Researcher: The target is a Knr4/Smi1-like domain-containing protein, and the binder is a nanobody.

Target sequence: MAHLALPPALAEVAALDFSSTSHGCDFEPYTKFESPEETTAWFRLYTGNDAADGSQFRIFGTTGAGDYIGFWLVQPEPEMPVTAQPVVYFGSEGELSVIARDLGDFLWMLANGSGPTEALEEPGRVTEPNEAFCAVAEKYAPGGGRATAEILAMAKKEYPGFARYVEELCR

Starting nanobody: DVQLVESGGGLVQPGGSLRLSCAASESISRIRLLAWYRQGPGEQRELVAVISSKGRTYYADSVKGRFTISRDNAKNMVYLLMSNLRPEDTAVYYCNRHRGMPWGQGTQVTVSS

The predicted pose of the binder on its target:
Amino acid sequence: MAHLALPPALAEVAALDFSSTSHGCDFEPYTKFESPEETTAWFRLYTGNDAADGSQFRIFGTTGAGDYIGFWLVQPEPEMPVTAQPVVYFGSEGELSVIARDLGDFLWMLANGSGPTEALEEPGRVTEPNEAFCAVAEKYAPGGGRATAEILAMAKKEYPGFARYVEELCR
Amino acid sequence: DVQLVESGGGLVQPGGSLRLSCAASESISRIRLLAWYRQGPGEQRELVAVISSKGRTYYADSVKGRFTISRDNAKNMVYLLMSNLRPEDTAVYYCNRHRGMPWGQGTQVTVSS
Repeated sequence: MAHLALPPALAEVAALDFSSTSHGCDFEPYTKFESPEETTAWFRLYTGNDAADGSQFRIFGTTGAGDYIGFWLVQPEPEMPVTAQPVVYFGSEGELSVIARDLGDFLWMLANGSGPTEALEEPGRVTEPNEAFCAVAEKYAPGGGRATAEILAMAKKEYPGFARYVEELCR
Repeated sequence: DVQLVESGGGLVQPGGSLRLSCAASESISRIRLLAWYRQGPGEQRELVAVISSKGRTYYADSVKGRFTISRDNAKNMVYLLMSNLRPEDTAVYYCNRHRGMPWGQGTQVTVSS
């Protein structure tokens, strides 16, 4: 059985208060990864494909619109730790994107004051840095800070095939 | 943002039926997954049913075979047809995007003799 405990950095993010942000950080972290059974059931509904397997994803949060955020296990553990896997976004209206090359880049996106949806809709938006997320990002990804637009661009450059991969599974 | 307003709740006897409605303020045709949830007295909110944009469905075990979720994209409506109701189905029922927030006011269903 896969262990559902979040990596320490993400557990610290999950302990922070997201209950309402007027600064455009719409993200609701889980306290543990979604189970593979729940993720597969959702992925089959999402793609319309009863044969689809959701176990390559480790879902750790949602947005208010019901978008899903998780790791895409491009190489399985233990060869590649979950924190090094890309972070992906499944939009409630079908938007598909890789949003960070790894957990460190995702932490810095939050630190910049931008949630996943806000980043995708307006990556150049001027935001107010979030001090609590900055502390987490500096602790677990020191020296990795960069603009949200750059985080997204680097993720799409490194993992250009995510949207096509999911679309080819849709029925 | 899409507003989803629930209606159709009421008092019904065990074994009875109700159809809940959920009216959306704008088009739902692109929303991949829509859902009904419920929250009984002193309980946590639980997922009841999900319907995809192409009509695939999921039901919680507690309601499977008794409840039917449907959507009418042309009318921007989501429905929950509840049959063979039991006292344990008593709850406030909510319609939303699957995993979405915030929640509306919901509609009260009370199953009592």

How does this design sit?

Modeller: Every structure and outcome here is a prediction, with no measured affinity behind it. Numbering runs sequentially along each chain, without an antibody scheme.

The binder's CDR1 lies against the target's Ser92, Glu93 and Gly94 and reaches helical Tyr46. Binder residues Leu33, Val50 and Tyr58 gather around the target's neighboring Leu45. In CDR2, Lys54 hydrogen-bonds to the backbone of target Arg171, and Arg56 pairs with target Asp50. CDR3 spans the target's stretch from Thr62 to Tyr68 and meets its Glu28, Glu34 and Glu93. This design is our first parent, the one a candidate is built from and compared with.

Researcher: What happens with Gly55 to Glu, in the binder's CDR2?

Modeller: The candidate ranks about level with the parent, so Gly55 stays. Neither residue makes a steady contact with the target, which probably leaves the added charge little to act on.

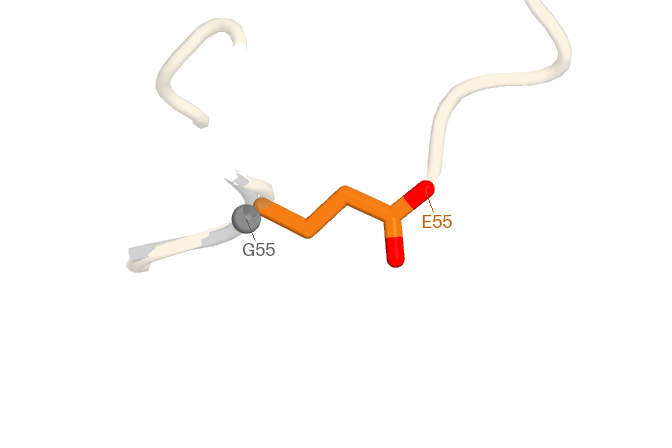
Gly55 to Glu, with no target residue near enough to draw; close-ups show the old side chain in gray, the new in orange and target residues in blue. Each close-up shows one of several predicted models, with close polar atoms joined by dashes; some don't hold up in repeat predictions, and the text doesn't count them.

Researcher: And Ile31 to Leu, in CDR1?

Modeller: That is computed to be strongly unfavorable, and the parent stands. Isoleucine only grazes the target's Ser92 and Glu93. Leucine rests against Glu93, but the binder's Arg30 and Arg32 stop packing there, and its Arg97 loses a hydrogen bond to Ser92. The different branching seems to unsettle the neighbors.

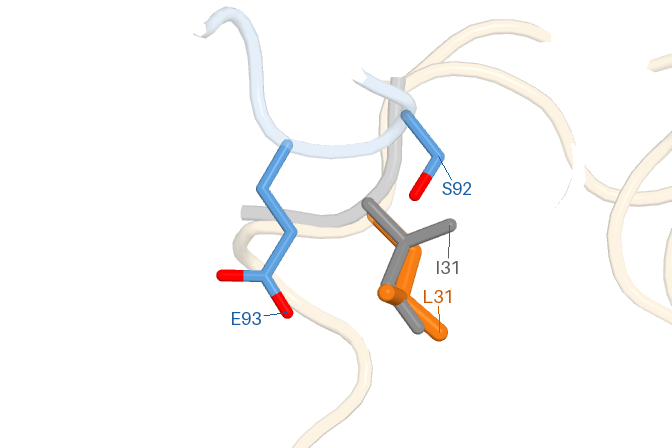
Ile31 to Leu, beside target Ser92 and Glu93.

Researcher: How does Met101 to Arg fare, in CDR3?

Modeller: It ranks better and becomes the parent. Methionine packs against target Glu28 and makes a backbone-to-backbone hydrogen bond with Gly64. Arginine keeps both, adds salt bridges to the target's Asp26 and Glu28, hydrogen-bonds to Thr62 and the Thr63 backbone, and lies along Thr63 and Gly64. Although binder Arg99 stops packing on Thr62, a polar side chain appears to suit this acidic patch better than a greasy one.

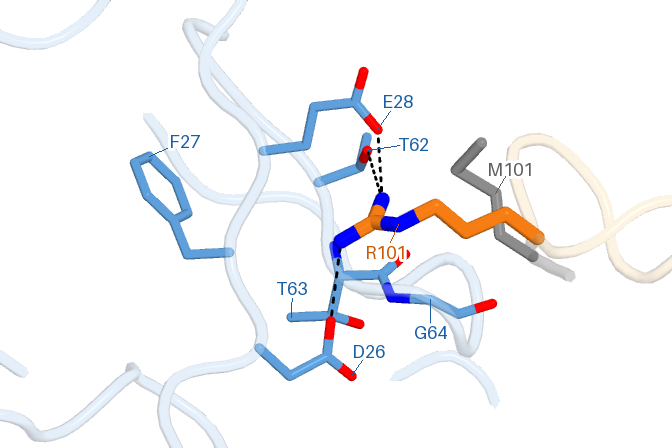
Met101 to Arg, with target Asp26, Glu28 and Thr62 to Gly64.

Researcher: What about Arg32 to His, in CDR1?

Modeller: This candidate ranks far worse, so it is dropped. Histidine preserves arginine's hydrogen bonds to the backbones of target Tyr46 and Ser92, and still leans on Tyr46. What disappears is the packing against Ser92, Glu93 and Gly94, suggesting that the rigid ring covers that surface poorly.

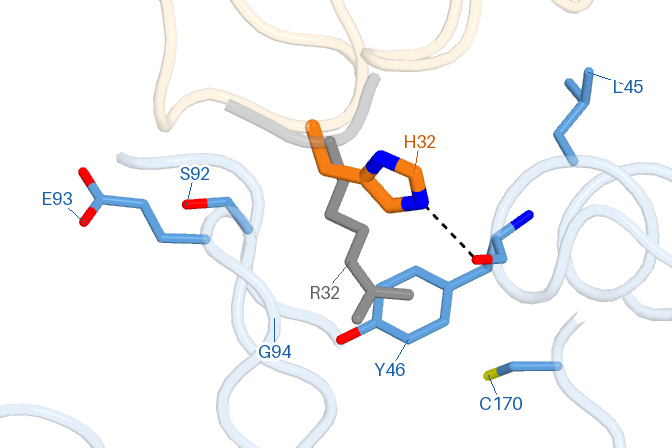
Arg32 to His, with target Tyr46 and Ser92 to Gly94.

Researcher: And Arg97 to Thr, in CDR3?

Modeller: The replacement is computed to be highly unfavorable, and Arg97 stays. Arginine packs on target Ala65, hydrogen-bonds to Ser92 and forms a salt bridge with Glu93. Threonine offers only a hydrogen bond to the Ala65 backbone. It presumably lacks the reach and charge to engage the Ser92–Glu93 loop.

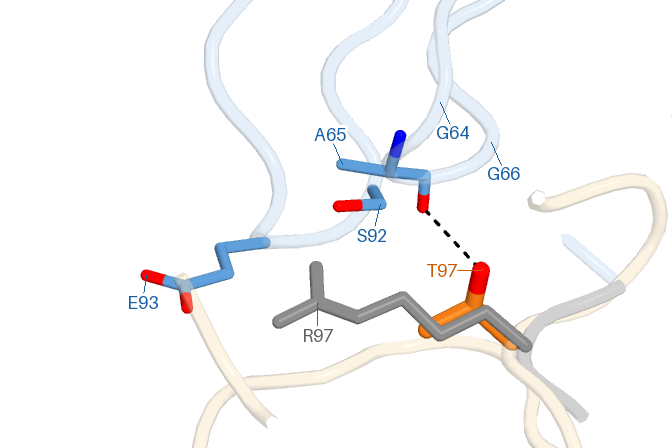
Arg97 to Thr, near target Ala65, Ser92 and Glu93.

Researcher: What does Gly100 to Tyr do, in the same loop?

Modeller: It ranks much worse and is set aside. Glycine just brushes the target's Gly64, Ala65 and Gly66, while the tyrosine candidate cannot be placed with confidence. The ring may not fit, or the loop may need glycine's flexibility, but there are no reliable contacts to decide between these.

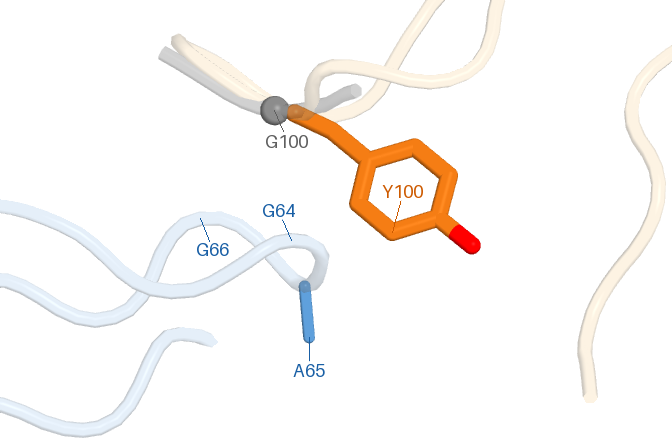
Gly100 to Tyr, beside target Gly64, Ala65 and Gly66.

Researcher: What about Arg32 to Ile, in CDR1?

Modeller: This one is computed to be favorable, and it is carried forward. Isoleucine gives up arginine's hydrogen bond to the target's Tyr46 backbone, but retains the backbone bond with Ser92 and the packing against Tyr46, Ser92, Glu93 and Gly94. Histidine kept the Tyr46 bond and lost most of that packing, so filling the space seems to matter more. No new contact explains the gain, though a compact hydrophobic side chain may be easier to bury.

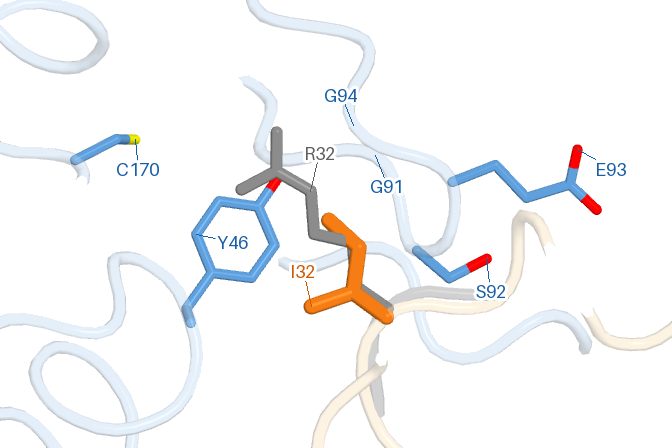
Arg32 to Ile, among target Tyr46 and Gly91 to Gly94.

Researcher: How do Arg97 to Asn and Arg99 to Glu fare together, in CDR3?

Modeller: The pair ranks far worse, leaving the parent unchanged. In the parent, Arg97 pairs with target Glu93, while Arg99 pairs with Glu34 and both packs on and hydrogen-bonds to Tyr68. The candidate has no trustworthy pose. Stripping positive charge and adding an acid opposite an acidic surface is a plausible cause, but neither replacement can be singled out.

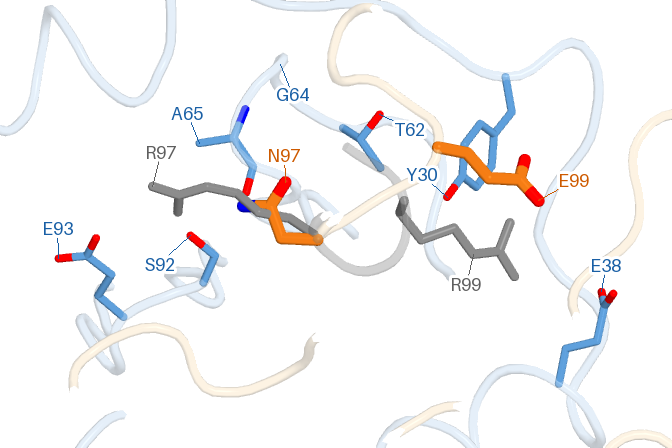
Arg97 to Asn and Arg99 to Glu, laid onto the parent's pose near target Glu38, Ala65, Ser92 and Glu93.

Researcher: And His98 to Tyr together with Arg99 to Lys, also in CDR3?

Modeller: That candidate ranks better and takes over as parent. Histidine only skims the target's Trp42, Gly66 and Tyr68, whereas tyrosine packs against helical Trp42. Lysine loses arginine's hydrogen bond to target Tyr68, but still rests on it and forms salt bridges with Glu38 as well as Glu34. Aromatic packing and wider charge pairing could each help, so the credit belongs to the pair.

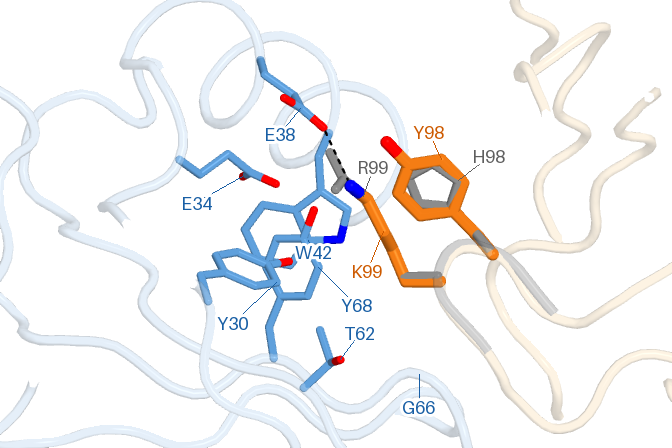
His98 to Tyr and Arg99 to Lys, with target Glu34, Glu38, Trp42 and Tyr68.

Researcher: What comes of Leu33 to Ala, in CDR1?

Modeller: It is computed to be markedly unfavorable, so Leu33 remains. Leucine packs against target Leu45, which alanine hardly reaches, and the binder's Tyr58 loses its hold on Leu45 too. Shortening this side chain probably loosens the hydrophobic cluster.

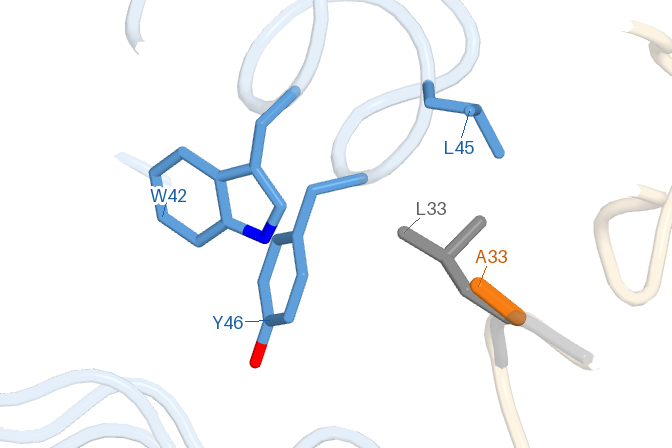
Leu33 to Ala, facing target Trp42, Leu45 and Tyr46.

Researcher: And Arg56 to Ser, in CDR2?

Modeller: The ranking hardly moves, and the parent is kept. Arginine lies against target Gly48 and forms a salt bridge with Asp50. Serine does neither and merely brushes Leu45, so those contacts apparently contribute little.

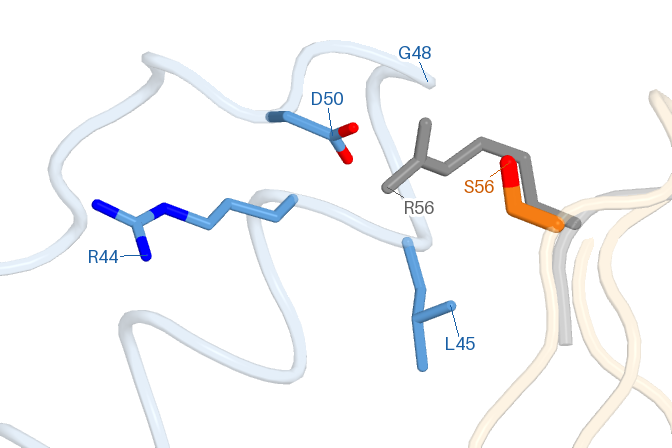
Arg56 to Ser, near target Leu45, Gly48 and Asp50.

Researcher: What about Arg56 to Glu?

Modeller: Again the result is roughly a tie, and Arg56 stays. The salt bridge gives way to a negative charge close to target Asp50, with no evident penalty. Perhaps water screens the charges at this spot.

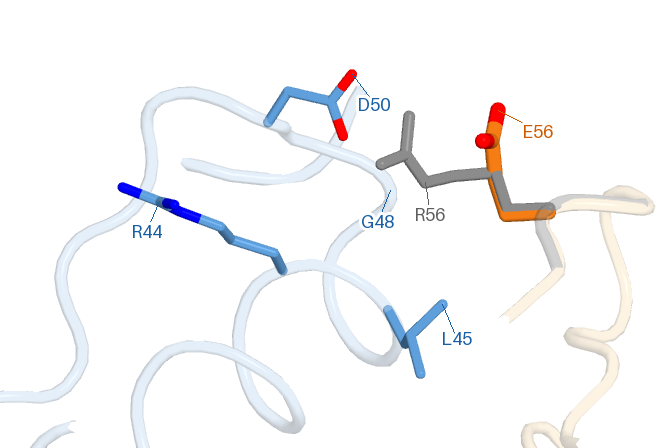
Arg56 to Glu, near target Arg44, Gly48 and Asp50.

Researcher: How does Arg101 to Ser do, in CDR3?

Modeller: It is computed to be about neutral, so the parent keeps arginine. Serine loses the packing and the salt bridges to target Asp26 and Glu28, but hydrogen-bonds to Glu28 and retains the backbone bond with Gly64. Arginine's earlier gain over methionine may therefore reflect a polar partner for Glu28 more than the charge itself.

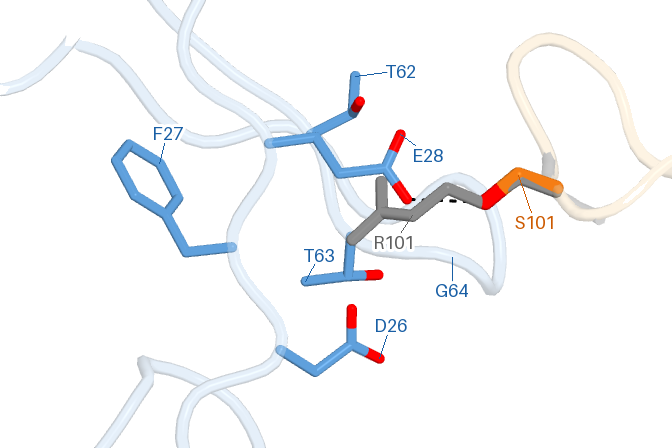
Arg101 to Ser, with target Asp26, Glu28 and Gly64.

Researcher: And Arg30 to Tyr, in CDR1?

Modeller: The candidate ranks alongside the parent and is not adopted. Tyrosine packs against target Glu93 as arginine does, but cannot form the salt bridge, which suggests this one is dispensable.

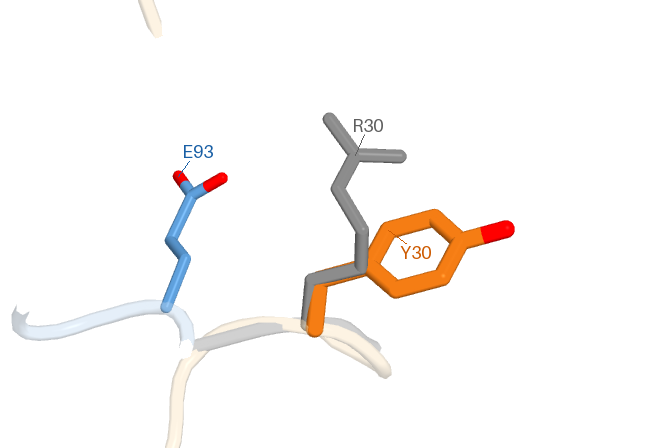
Arg30 to Tyr, beside target Glu93.

Researcher: What does Ser52 to Ala do, in CDR2?

Modeller: It makes no appreciable difference to the ranking, and Ser52 stays. Both small side chains sit at the fringe of target Leu45, and the hydroxyl has no apparent role in the interface.

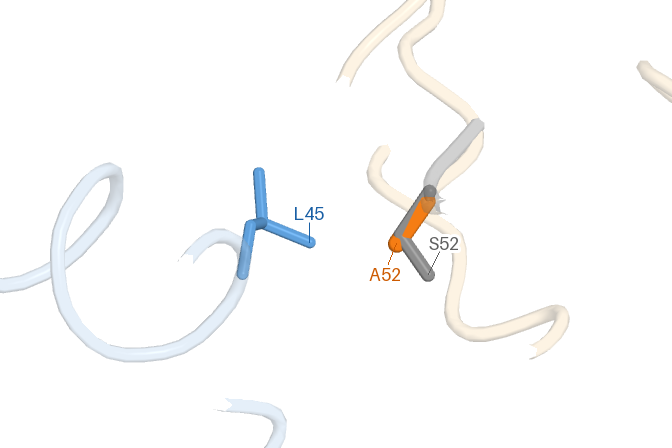
Ser52 to Ala, beside target Leu45.

Researcher: And Ile31 to Pro, in CDR1?

Modeller: That ranks far worse and is discarded. In the current parent isoleucine packs against target Glu93, while proline leaves the predicted pose uncertain. Its ring restricts the backbone and removes an amide hydrogen. Taken with leucine, this suggests that position 31 helps set the shape of CDR1.

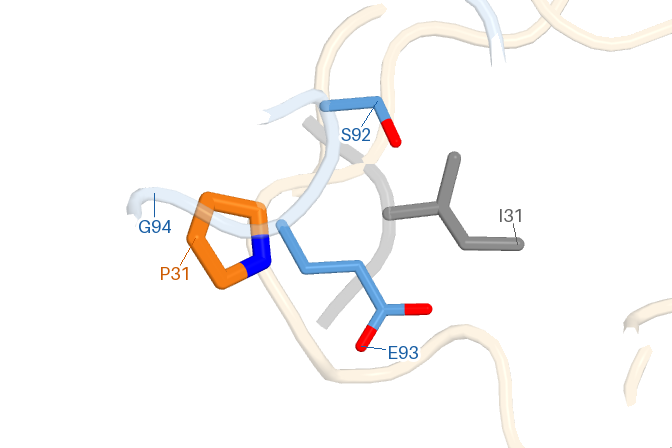
Ile31 to Pro, laid onto the parent's pose beside target Ser92, Glu93 and Gly94.

Researcher: How about Arg97 to Ser, in CDR3?

Modeller: The replacement is computed to be unfavorable, so arginine is retained. Like threonine, serine bonds only to the target's Ala65 backbone, giving up the packing on Ala65 and the links to Ser92 and Glu93. Binder Ile32 also stops packing on Ser92. A short hydroxyl side chain again seems unable to span this site.

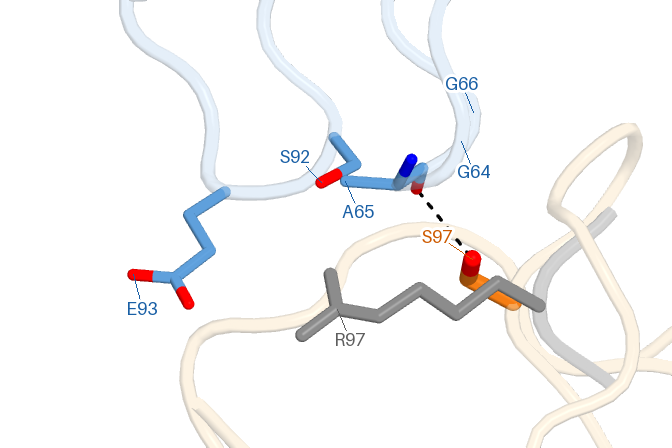
Arg97 to Ser, near target Ala65, Ser92 and Glu93.

Researcher: And Arg30 to Asn, in CDR1?

Modeller: It ranks about the same, and the parent stands. Asparagine, like tyrosine, still packs against target Glu93 without a salt bridge. That contact appears to be enough here.

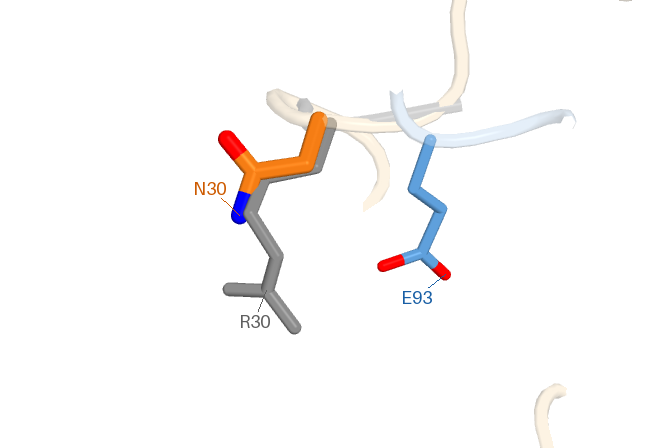
Arg30 to Asn, beside target Glu93.

Researcher: Which design comes out best overall?

Modeller: The one carrying Arg32 to Ile, His98 to Tyr, Arg99 to Lys and Met101 to Arg. It ranks far better than the start, and its interface is predicted with confidence.

Final nanobody: DVQLVESGGGLVQPGGSLRLSCAASESISRIILLAWYRQGPGEQRELVAVISSKGRTYYADSVKGRFTISRDNAKNMVYLLMSNLRPEDTAVYYCNRYKGRPWGQGTQVTVSS

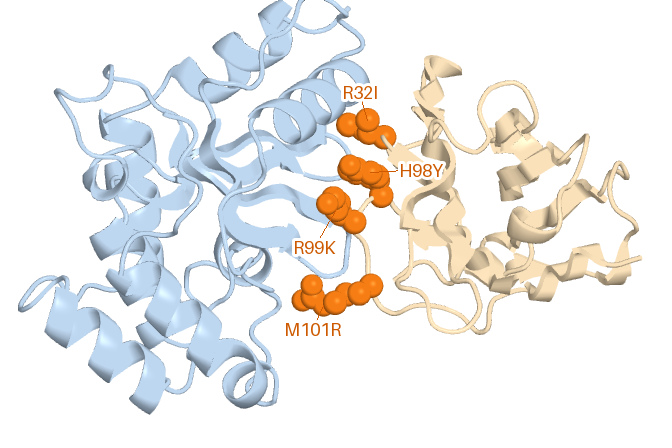
The final complex, with the target in pale blue, the binder in pale orange and side chains that differ from the start as orange spheres.

Researcher: What does this target want from a binder?

Modeller: The predictions favor close packing around the target's Leu45, Tyr46 and Ser92 to Gly94. On the binder, that means isoleucine at 31, a hydrophobic residue such as isoleucine filling the space at 32, and leucine's bulk at 33.

In CDR3 they favor long, positive Arg97 reaching target Ser92 and Glu93, and glycine at 100. Aromatic Tyr98 against target Trp42 and positive Lys99 between target Glu34 and Glu38 are favored as a pair. Position 101 appears to want a polar partner for target Glu28, with arginine or serine serving.

Binder positions 30, 52, 55 and 56 tolerate the replacements tried, so a modelled salt bridge is not always worth preserving. The changes to avoid are leucine or proline at 31, histidine at 32, alanine at 33, short side chains at 97, tyrosine at 100, and the combined loss of positive charge at 97 and 99.